# Mutational Variants of a Nanobody Against YpdB

The nanobody considered here lies across a mixed surface of its target, formed partly by helices and partly by the loops beside them. Much of this surface is greasy or aromatic, with a few charged and polar residues among the rest. The target is the transcriptional regulatory protein YpdB from *Robinsoniella peoriensis*, and the sequence shown may be a single domain of it. Structures and outcomes alike are computed, not measured: each verdict on binding rests on a predicted score for the modelled interface.

Target sequence: MIEFTDKDVNNQLSNFLVKFGETALVRALYSYESTSPSYICKSKTKIVKLKISDIYFIESYGHHIYIHTDHGTHKKYGNLKEEESILKPFGFIRCHQSYLVSLNKIQKIEDKQIQLKNGCKIFISRNLVQNVIQLFHEWQPVIQ

Starting nanobody sequence: EVQLVESGGGLVQAGGSLRLSCVASGILVSRYLIAWYRQPPGNERDWVATIWASSTYYADSVKGRFTVSRDNAKNTLYLQMNSLEPEDTATYYCWDMRNDIWGQGTLVTVSS

The predicted pose of the binder on its target:
């Protein structure tokens, strides 16, 4: 973790404001905050912008889906098939009739279960086990 | 250090074609999810196409006109853009999902 002193922050901010102005600072802050690709979670009452890299898995229950992230769970009306179509290009795979999981968040696969990097465990449907294992293996970085 | 360098942008008339390149270093394009995005002037970056796990994916707006591919020997990702429209005008970026890293972008301008 990078540590800053108040003097360092104040000096850098002052130099930036003198050179570029307040509007440029606001624009830079927005640019920093929104650099990572996002997924839009719409509900009737609000729209939430989620980093794709923060999503662990999506769970279907009833007429709702639950989007489980590093920063909490987001609920919306919907179905897993639609979410699969949206998120498949970003390394999400169907592992169960009720689960869509991010390959990037899988820690290990054991005994028809996925252990995620946050400690959560989810089941793999019997007919999907080989596909999940193959895709997880293909997802692993090549050494060197 | 991971780097992505896009090239191949330029000015083209509507109906024309361009091929963009994304040369990677520090990662292997064969093993990473790499996506093409585009940022139209004054707008947010929009997803265009992704390649990973021997599969390709496309945004509806480019499906049938754009093709993503890779050359593993050159560690390069390509975006072939056909039947270009003025609405395709944008800076095109490649993105490495694992490291959350962008290239510098290459500008494509489609004149009507």

In the starting model, the nanobody reaches three stretches of the target: T35 to P37, K88 to G91, and H137 to V142. Its CDR1 lies along the last of these. In CDR2, W52 and Y57 meet the middle stretch, while CDR3 and nearby framework residues face P37, F90 and W139. Each variant below changes one or two nanobody residues and is compared with the reference, the best design up to that point. Only a variant predicted to be better replaces it.

## 1. Y to I at position 57 with R to Y at position 98

Y57, in CDR2, packs against target residues K88 and P89. R98, in CDR3, hydrogen-bonds to the backbone of W139 and lies against W139 and P141. Against the target, the double mutant is predicted to perform far worse than the reference, so the starting design stays in place. The model does not settle on a reliable placement for the variant, so its new contacts cannot be read. The loss may reflect the missing tyrosine ring, the missing arginine charge, or both; the pair cannot be separated here.

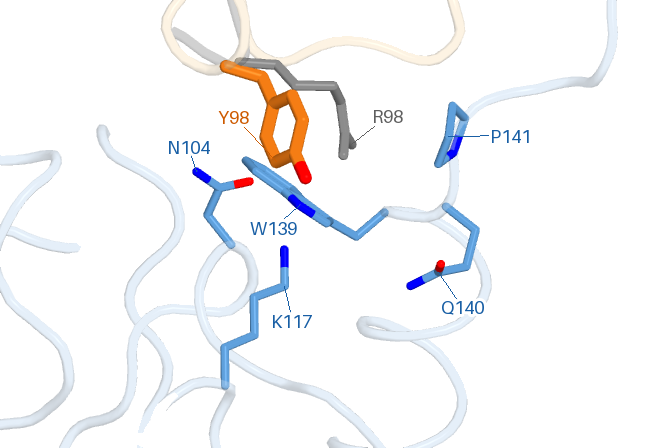
Close-up of R98Y, with the variant laid onto the earlier design's pose: old side chain gray, new one orange, and target residues N104, K117, W139, Q140 and P141 blue. Throughout, dashed lines are the polar contacts of just the one model drawn; the text goes by what most predictions agree on, which may be fewer bonds.

## 2. S to H at position 55

S55 sits in CDR2 and makes no steady contact with the target. In terms of binding, S to H at position 55 is computed to be a large improvement over the reference, and it becomes the new reference. H55 now hydrogen-bonds to the acidic residue E138. Nearby, W52 also comes to rest on E138, though it gives up its hydrogen bond to the backbone of K88. A likely reason for the gain is that the larger, polar histidine reaches a partner that serine did not.

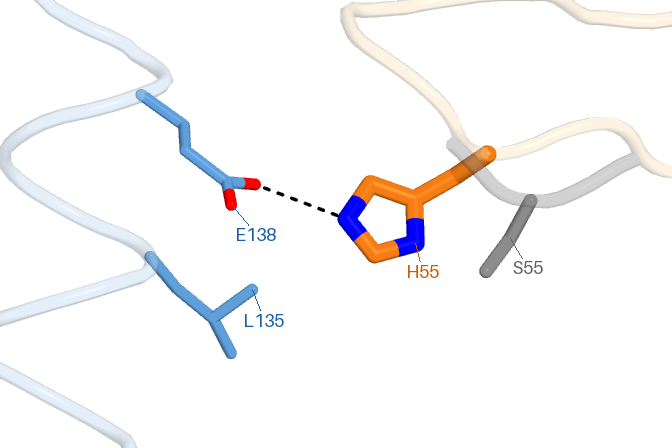
Close-up of S55H, with target residues L135 and E138 drawn.

## 3. S to D at position 30

S30, in CDR1, also lacks a steady target contact. S30D versus the reference, on predicted binding: advantage to the variant. The mutation is carried forward. D30 now packs against V142, and the neighboring R31 gains a contact with Q140, while W102 loses one with T35. The larger side chain probably helps by engaging a part of the target that serine left alone.

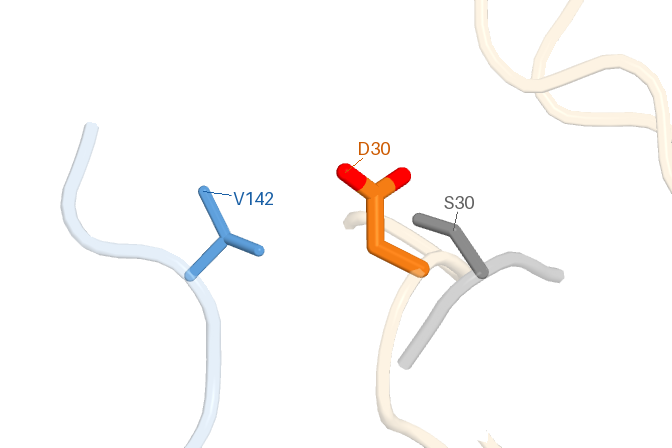
Close-up of S30D, with target residue V142 drawn.

## 4. Y to N at position 32

Y32, in CDR1, makes only a light contact with P141. Against the target, the Y32N form is predicted to perform worse than the reference, which is retained. N32 has no steady contact of its own. The effects spread to its neighbors: D30 leaves V142, and R31 loses its hydrogen bond to the backbone of H137. Asparagine is smaller and has no aromatic ring to set against the proline, which plausibly accounts for part of the loss.

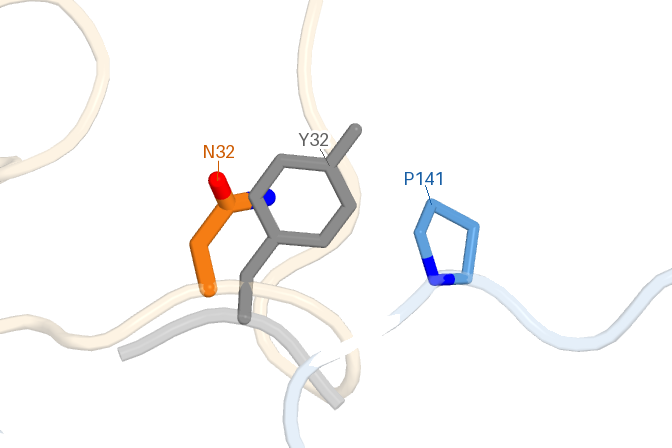
Close-up of Y32N, with target residue P141 drawn.

## 5. M to F at position 97

M97, in CDR3, packs against F90. In terms of binding, M to F at position 97 is predicted to be neither a gain nor a loss relative to the reference, and it is not carried forward. F97 turns to a different set of neighbors, S53, N104 and W139, and D100 gains a salt bridge with K51. The new contacts seem to do no more than make up for the lost one with F90.

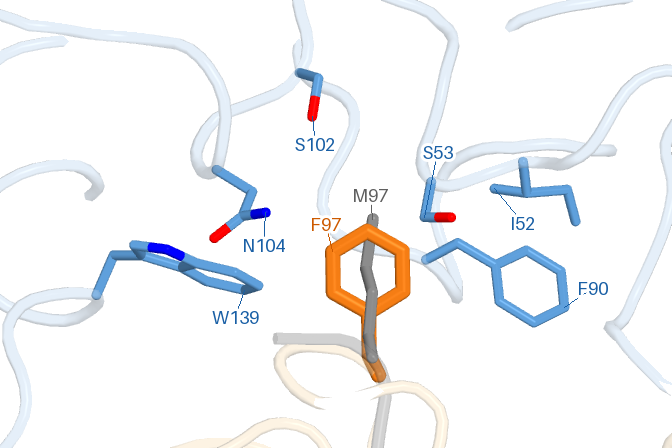
Close-up of M97F, with target residues I52, S53, F90, S102, N104 and W139 drawn.

## 6. R to W at position 98 with D to G at position 100

Both residues belong to CDR3. R98 hydrogen-bonds to the backbone of W139 and packs on the same residue; D100 hydrogen-bonds to S36 and rests against it. R98W/D100G versus the reference, on predicted binding: a large advantage to the reference, which stays. W98 does find contacts, with N104, W139 and P141, but G100 has none. Losing polar groups at both positions is a plausible cause, though the two mutations cannot be weighed separately.

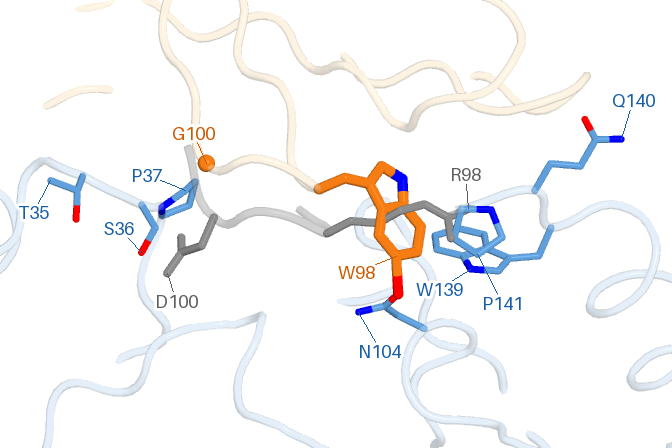
Close-up of R98W and D100G, with target residues T35, S36, P37, N104, W139, Q140 and P141 drawn.

## 7. V to L at position 29 with M to F at position 97

V29, in CDR1, makes no steady target contact, and M97 packs on F90 as before. Against the target, the double mutant is predicted to perform better than the reference, and both mutations are carried forward. L29 still does not touch the target. F97 again meets S53, N104 and W139, while D30 gains P141 and a hydrogen bond to the backbone of V142. Since M97F alone came out about even, V29L probably matters, perhaps indirectly through CDR1, but it was not tested by itself.

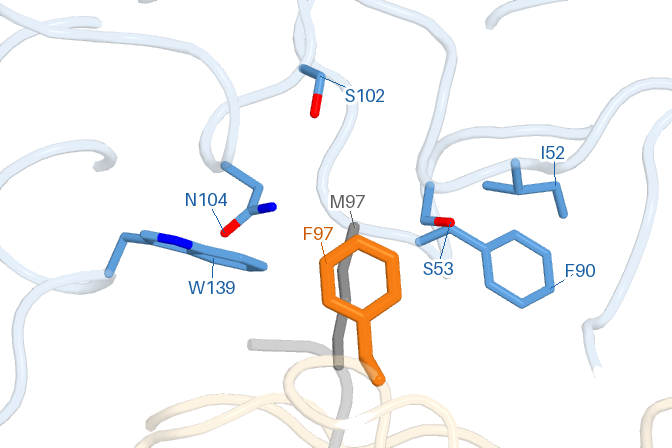
Close-up of M97F, with target residues I52, S53, F90, S102, N104 and W139 drawn.

## 8. D to G at position 30 with T to K at position 50

D30 now packs on P141, V142 and I143 and hydrogen-bonds to the backbone of V142 and I143. T50, in CDR2, packs on P89. In terms of binding, D30G with T50K is predicted to be a large step backward from the reference, which is kept. Neither new residue can be placed with confidence. Glycine has no side chain to replace the contacts of D30, but the lysine may be equally to blame.

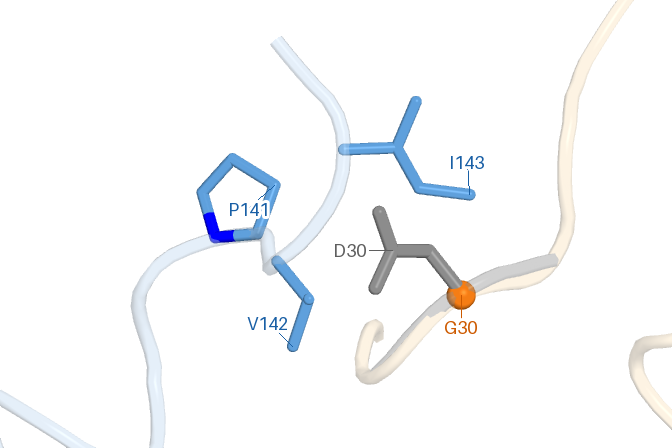
Close-up of D30G, with the variant laid onto the earlier design's pose and target residues P141, V142 and I143 drawn.

## 9. Y to R at position 32 with L to V at position 33

These CDR1 neighbors have different partners: Y32 packs on P141, and L33 on F90 and W139. Y32R/L33V versus the reference, on predicted binding: a large advantage to the reference, which remains. The modelled placement is too uncertain to give new contacts. One mutation removes an aromatic ring and the other shortens a greasy side chain; either could contribute.

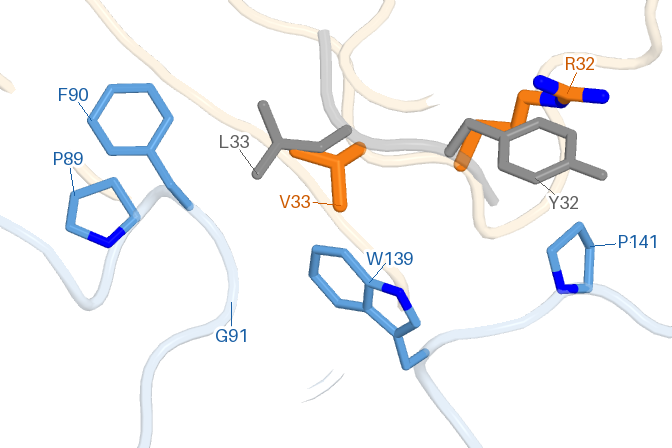
Close-up of L33V and Y32R, with target residues P89, F90, G91, W139 and P141 drawn.

## 10. H to G at position 55

H55, in CDR2, hydrogen-bonds to E138. Against the target, the H55G form is predicted to perform far worse than the reference, which is unchanged. No dependable contacts can be read for the variant. Glycine has no side chain with which to keep the hydrogen bond, the likeliest reason for the drop.

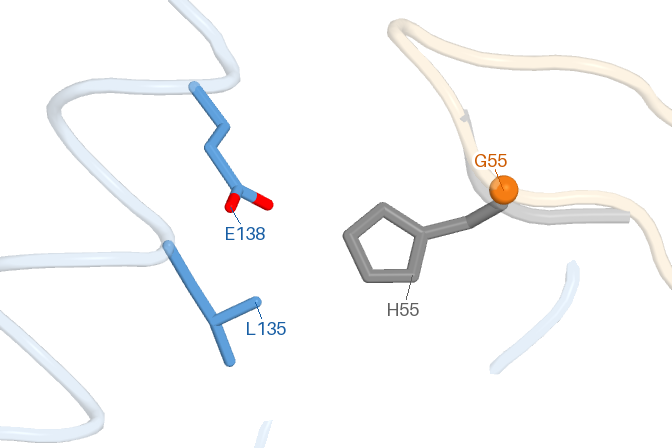
Close-up of H55G, with the variant laid onto the earlier design's pose and target residues L135 and E138 drawn.

## 11. W to Y at position 52

W52, in CDR2, packs on L103, L135, E138 and W139. In terms of binding, W to Y at position 52 is predicted to be a large step backward from the reference, which is retained. Y52 makes only slight contact with K88 and G91. R98 regains its hydrogen bond to the backbone of W139, but D30 loses its own to V142. Tyrosine, though aromatic, is smaller than tryptophan and probably cannot cover the same greasy patch.

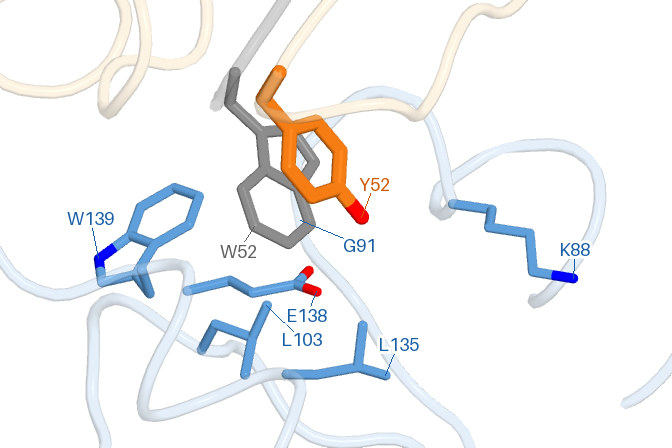
Close-up of W52Y, with target residues K88, G91, L103, L135, E138 and W139 drawn.

## 12. Y to V at position 57

Y57, in CDR2, packs on K88 and P89. Y57V versus the reference, on predicted binding: a large advantage to the reference, which stays. V57 keeps K88 but loses P89, and D30 gives up its contact with P141. The smaller side chain, with no ring, likely covers too little of this site.

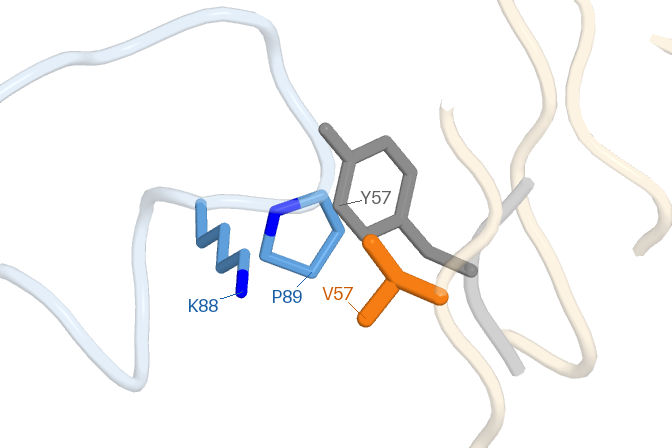
Close-up of Y57V, with target residues K88 and P89 drawn.

## 13. Y to N at position 57

The same tyrosine, with the same two contacts, is replaced by asparagine. Against the target, the Y57N form is predicted to perform worse than the reference, which is not replaced. N57 keeps P89 but loses K88. Asparagine is polar but small, and it too lacks the ring.

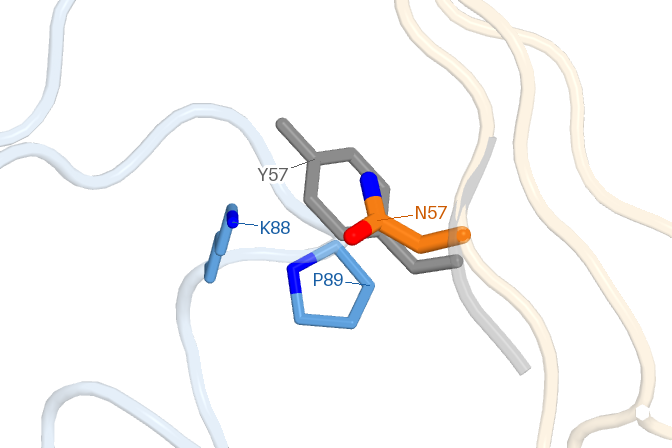
Close-up of Y57N, with target residues K88 and P89 drawn.

## 14. D to V at position 30

D30, in CDR1, packs on P141, V142 and I143 and hydrogen-bonds to the backbone of V142 and I143. In terms of binding, D to V at position 30 is predicted to be a step backward from the reference, which is kept. V30 only grazes V142, and L28 and A53 also lose contacts. Valine's side chain cannot form hydrogen bonds, which probably outweighs its greasy character.

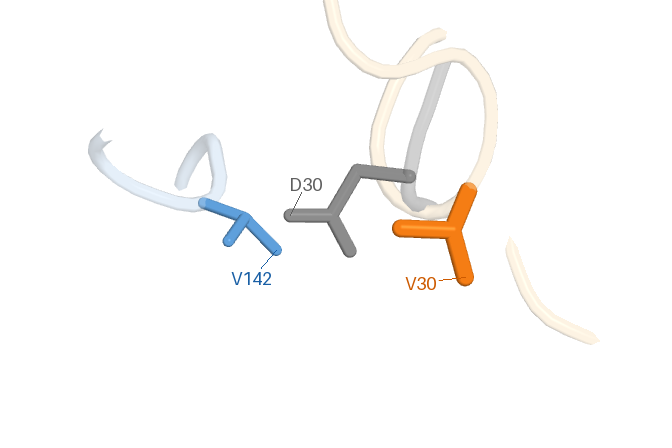
Close-up of D30V, with the old binder laid onto the new pose and target residue V142 drawn.

## 15. Y to E at position 57

Y57 is again the residue replaced, with its contacts to K88 and P89. Y57E versus the reference, on predicted binding: a large advantage to the reference, which remains. Yet E57 touches both residues and adds a salt bridge with K88. Its own contacts do not explain the result; the lost aromatic ring is one possible cause.

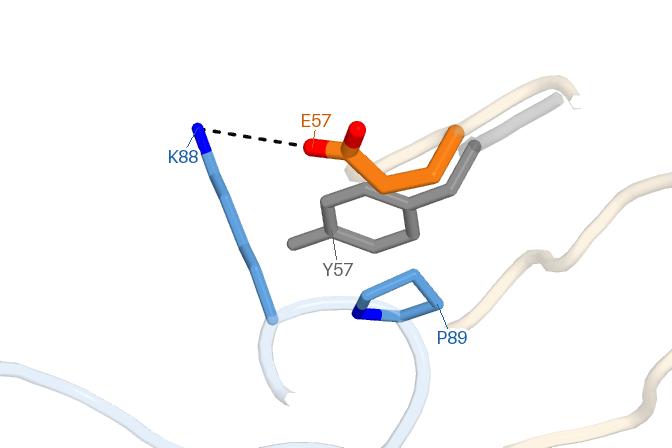
Close-up of Y57E, with target residues K88 and P89 drawn.

## 16. D to L at position 30

D30 is again the starting point, with its packing and backbone hydrogen bonds along P141 to I143. Against the target, the D30L form is predicted to perform worse than the reference, which is unchanged. L30 packs on V142 alone. Like valine, leucine has no polar group to restore the lost hydrogen bonds.

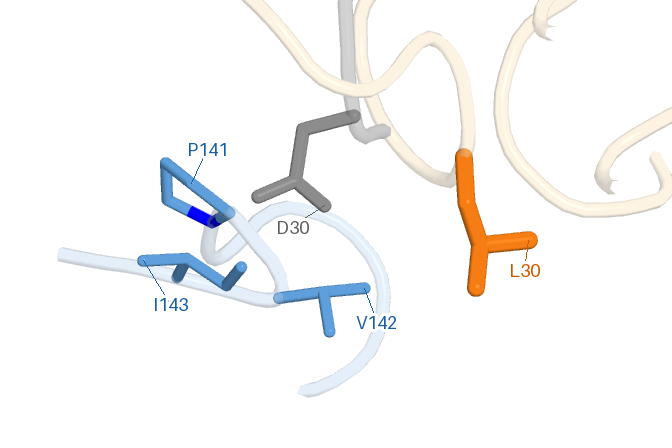
Close-up of D30L, with target residues P141, V142 and I143 drawn.

## 17. Y to R at position 57

Y57 once more gives up its place beside K88 and P89. In terms of binding, Y to R at position 57 is predicted to be a large step backward from the reference, which stays. The variant has no trustworthy placement. Arginine lacks the aromatic ring and would bring positive charge near K88, which probably disfavors it.

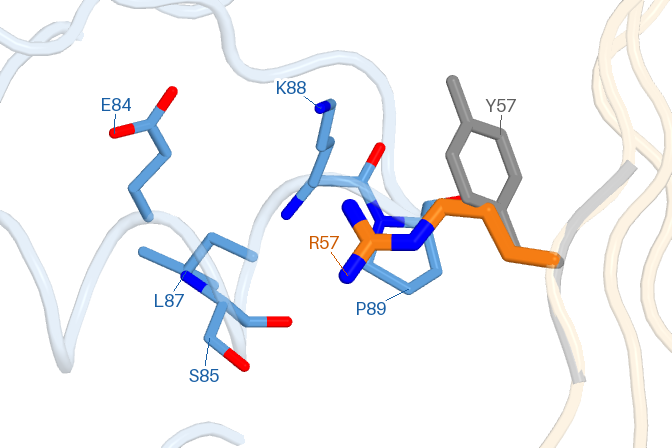
Close-up of Y57R, with the variant laid onto the earlier design's pose and target residues E84, S85, L87, K88 and P89 drawn.

## The best design and what the target wants

The overall best is the variant from section 7, which carries V29L, S30D, S55H and M97F. It is predicted to bind far better than the starting nanobody.

Final nanobody sequence: EVQLVESGGGLVQAGGSLRLSCVASGILLDRYLIAWYRQPPGNERDWVATIWASHTYYADSVKGRFTVSRDNAKNTLYLQMNSLEPEDTATYYCWDFRNDIWGQGTLVTVSS

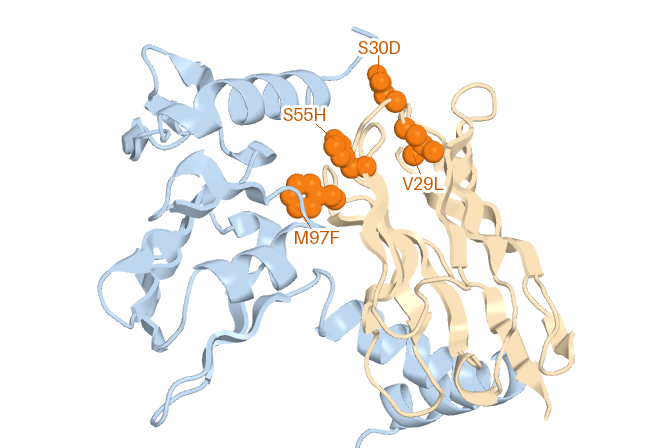
The whole final complex, with the target pale blue, the binder pale orange, and the side chains that differ from the start shown as orange spheres.

The predictions favor a binder that combines broad aromatic packing with a few well-placed polar groups. On the nanobody, position 57 favors tyrosine against K88 and P89: valine, asparagine, glutamate and arginine all fare worse, even when glutamate gains a salt bridge. Position 52 favors the full size of tryptophan over L103, L135 and W139, since tyrosine falls well short.

Position 55 favors histidine, which can hydrogen-bond to E138; serine and glycine are both much poorer there. Position 30 favors aspartate, which combines packing with hydrogen bonds to the backbone of V142 and I143. Serine, valine and leucine are all predicted to be weaker, so a greasy side chain alone does not suit this spot. Position 32 favors tyrosine over asparagine beside P141.

Other lessons are less certain. Phenylalanine at 97 matches methionine when changed alone, and its gain came only alongside leucine at 29. Positions 33, 50, 98 and 100 were changed only in pairs, so their separate worth is unresolved. What the predictions advise against is shrinking the large aromatic residues of CDR2, removing the polar groups that face E138 and the V142 to I143 backbone, or trusting one new charge contact to make up for a lost ring.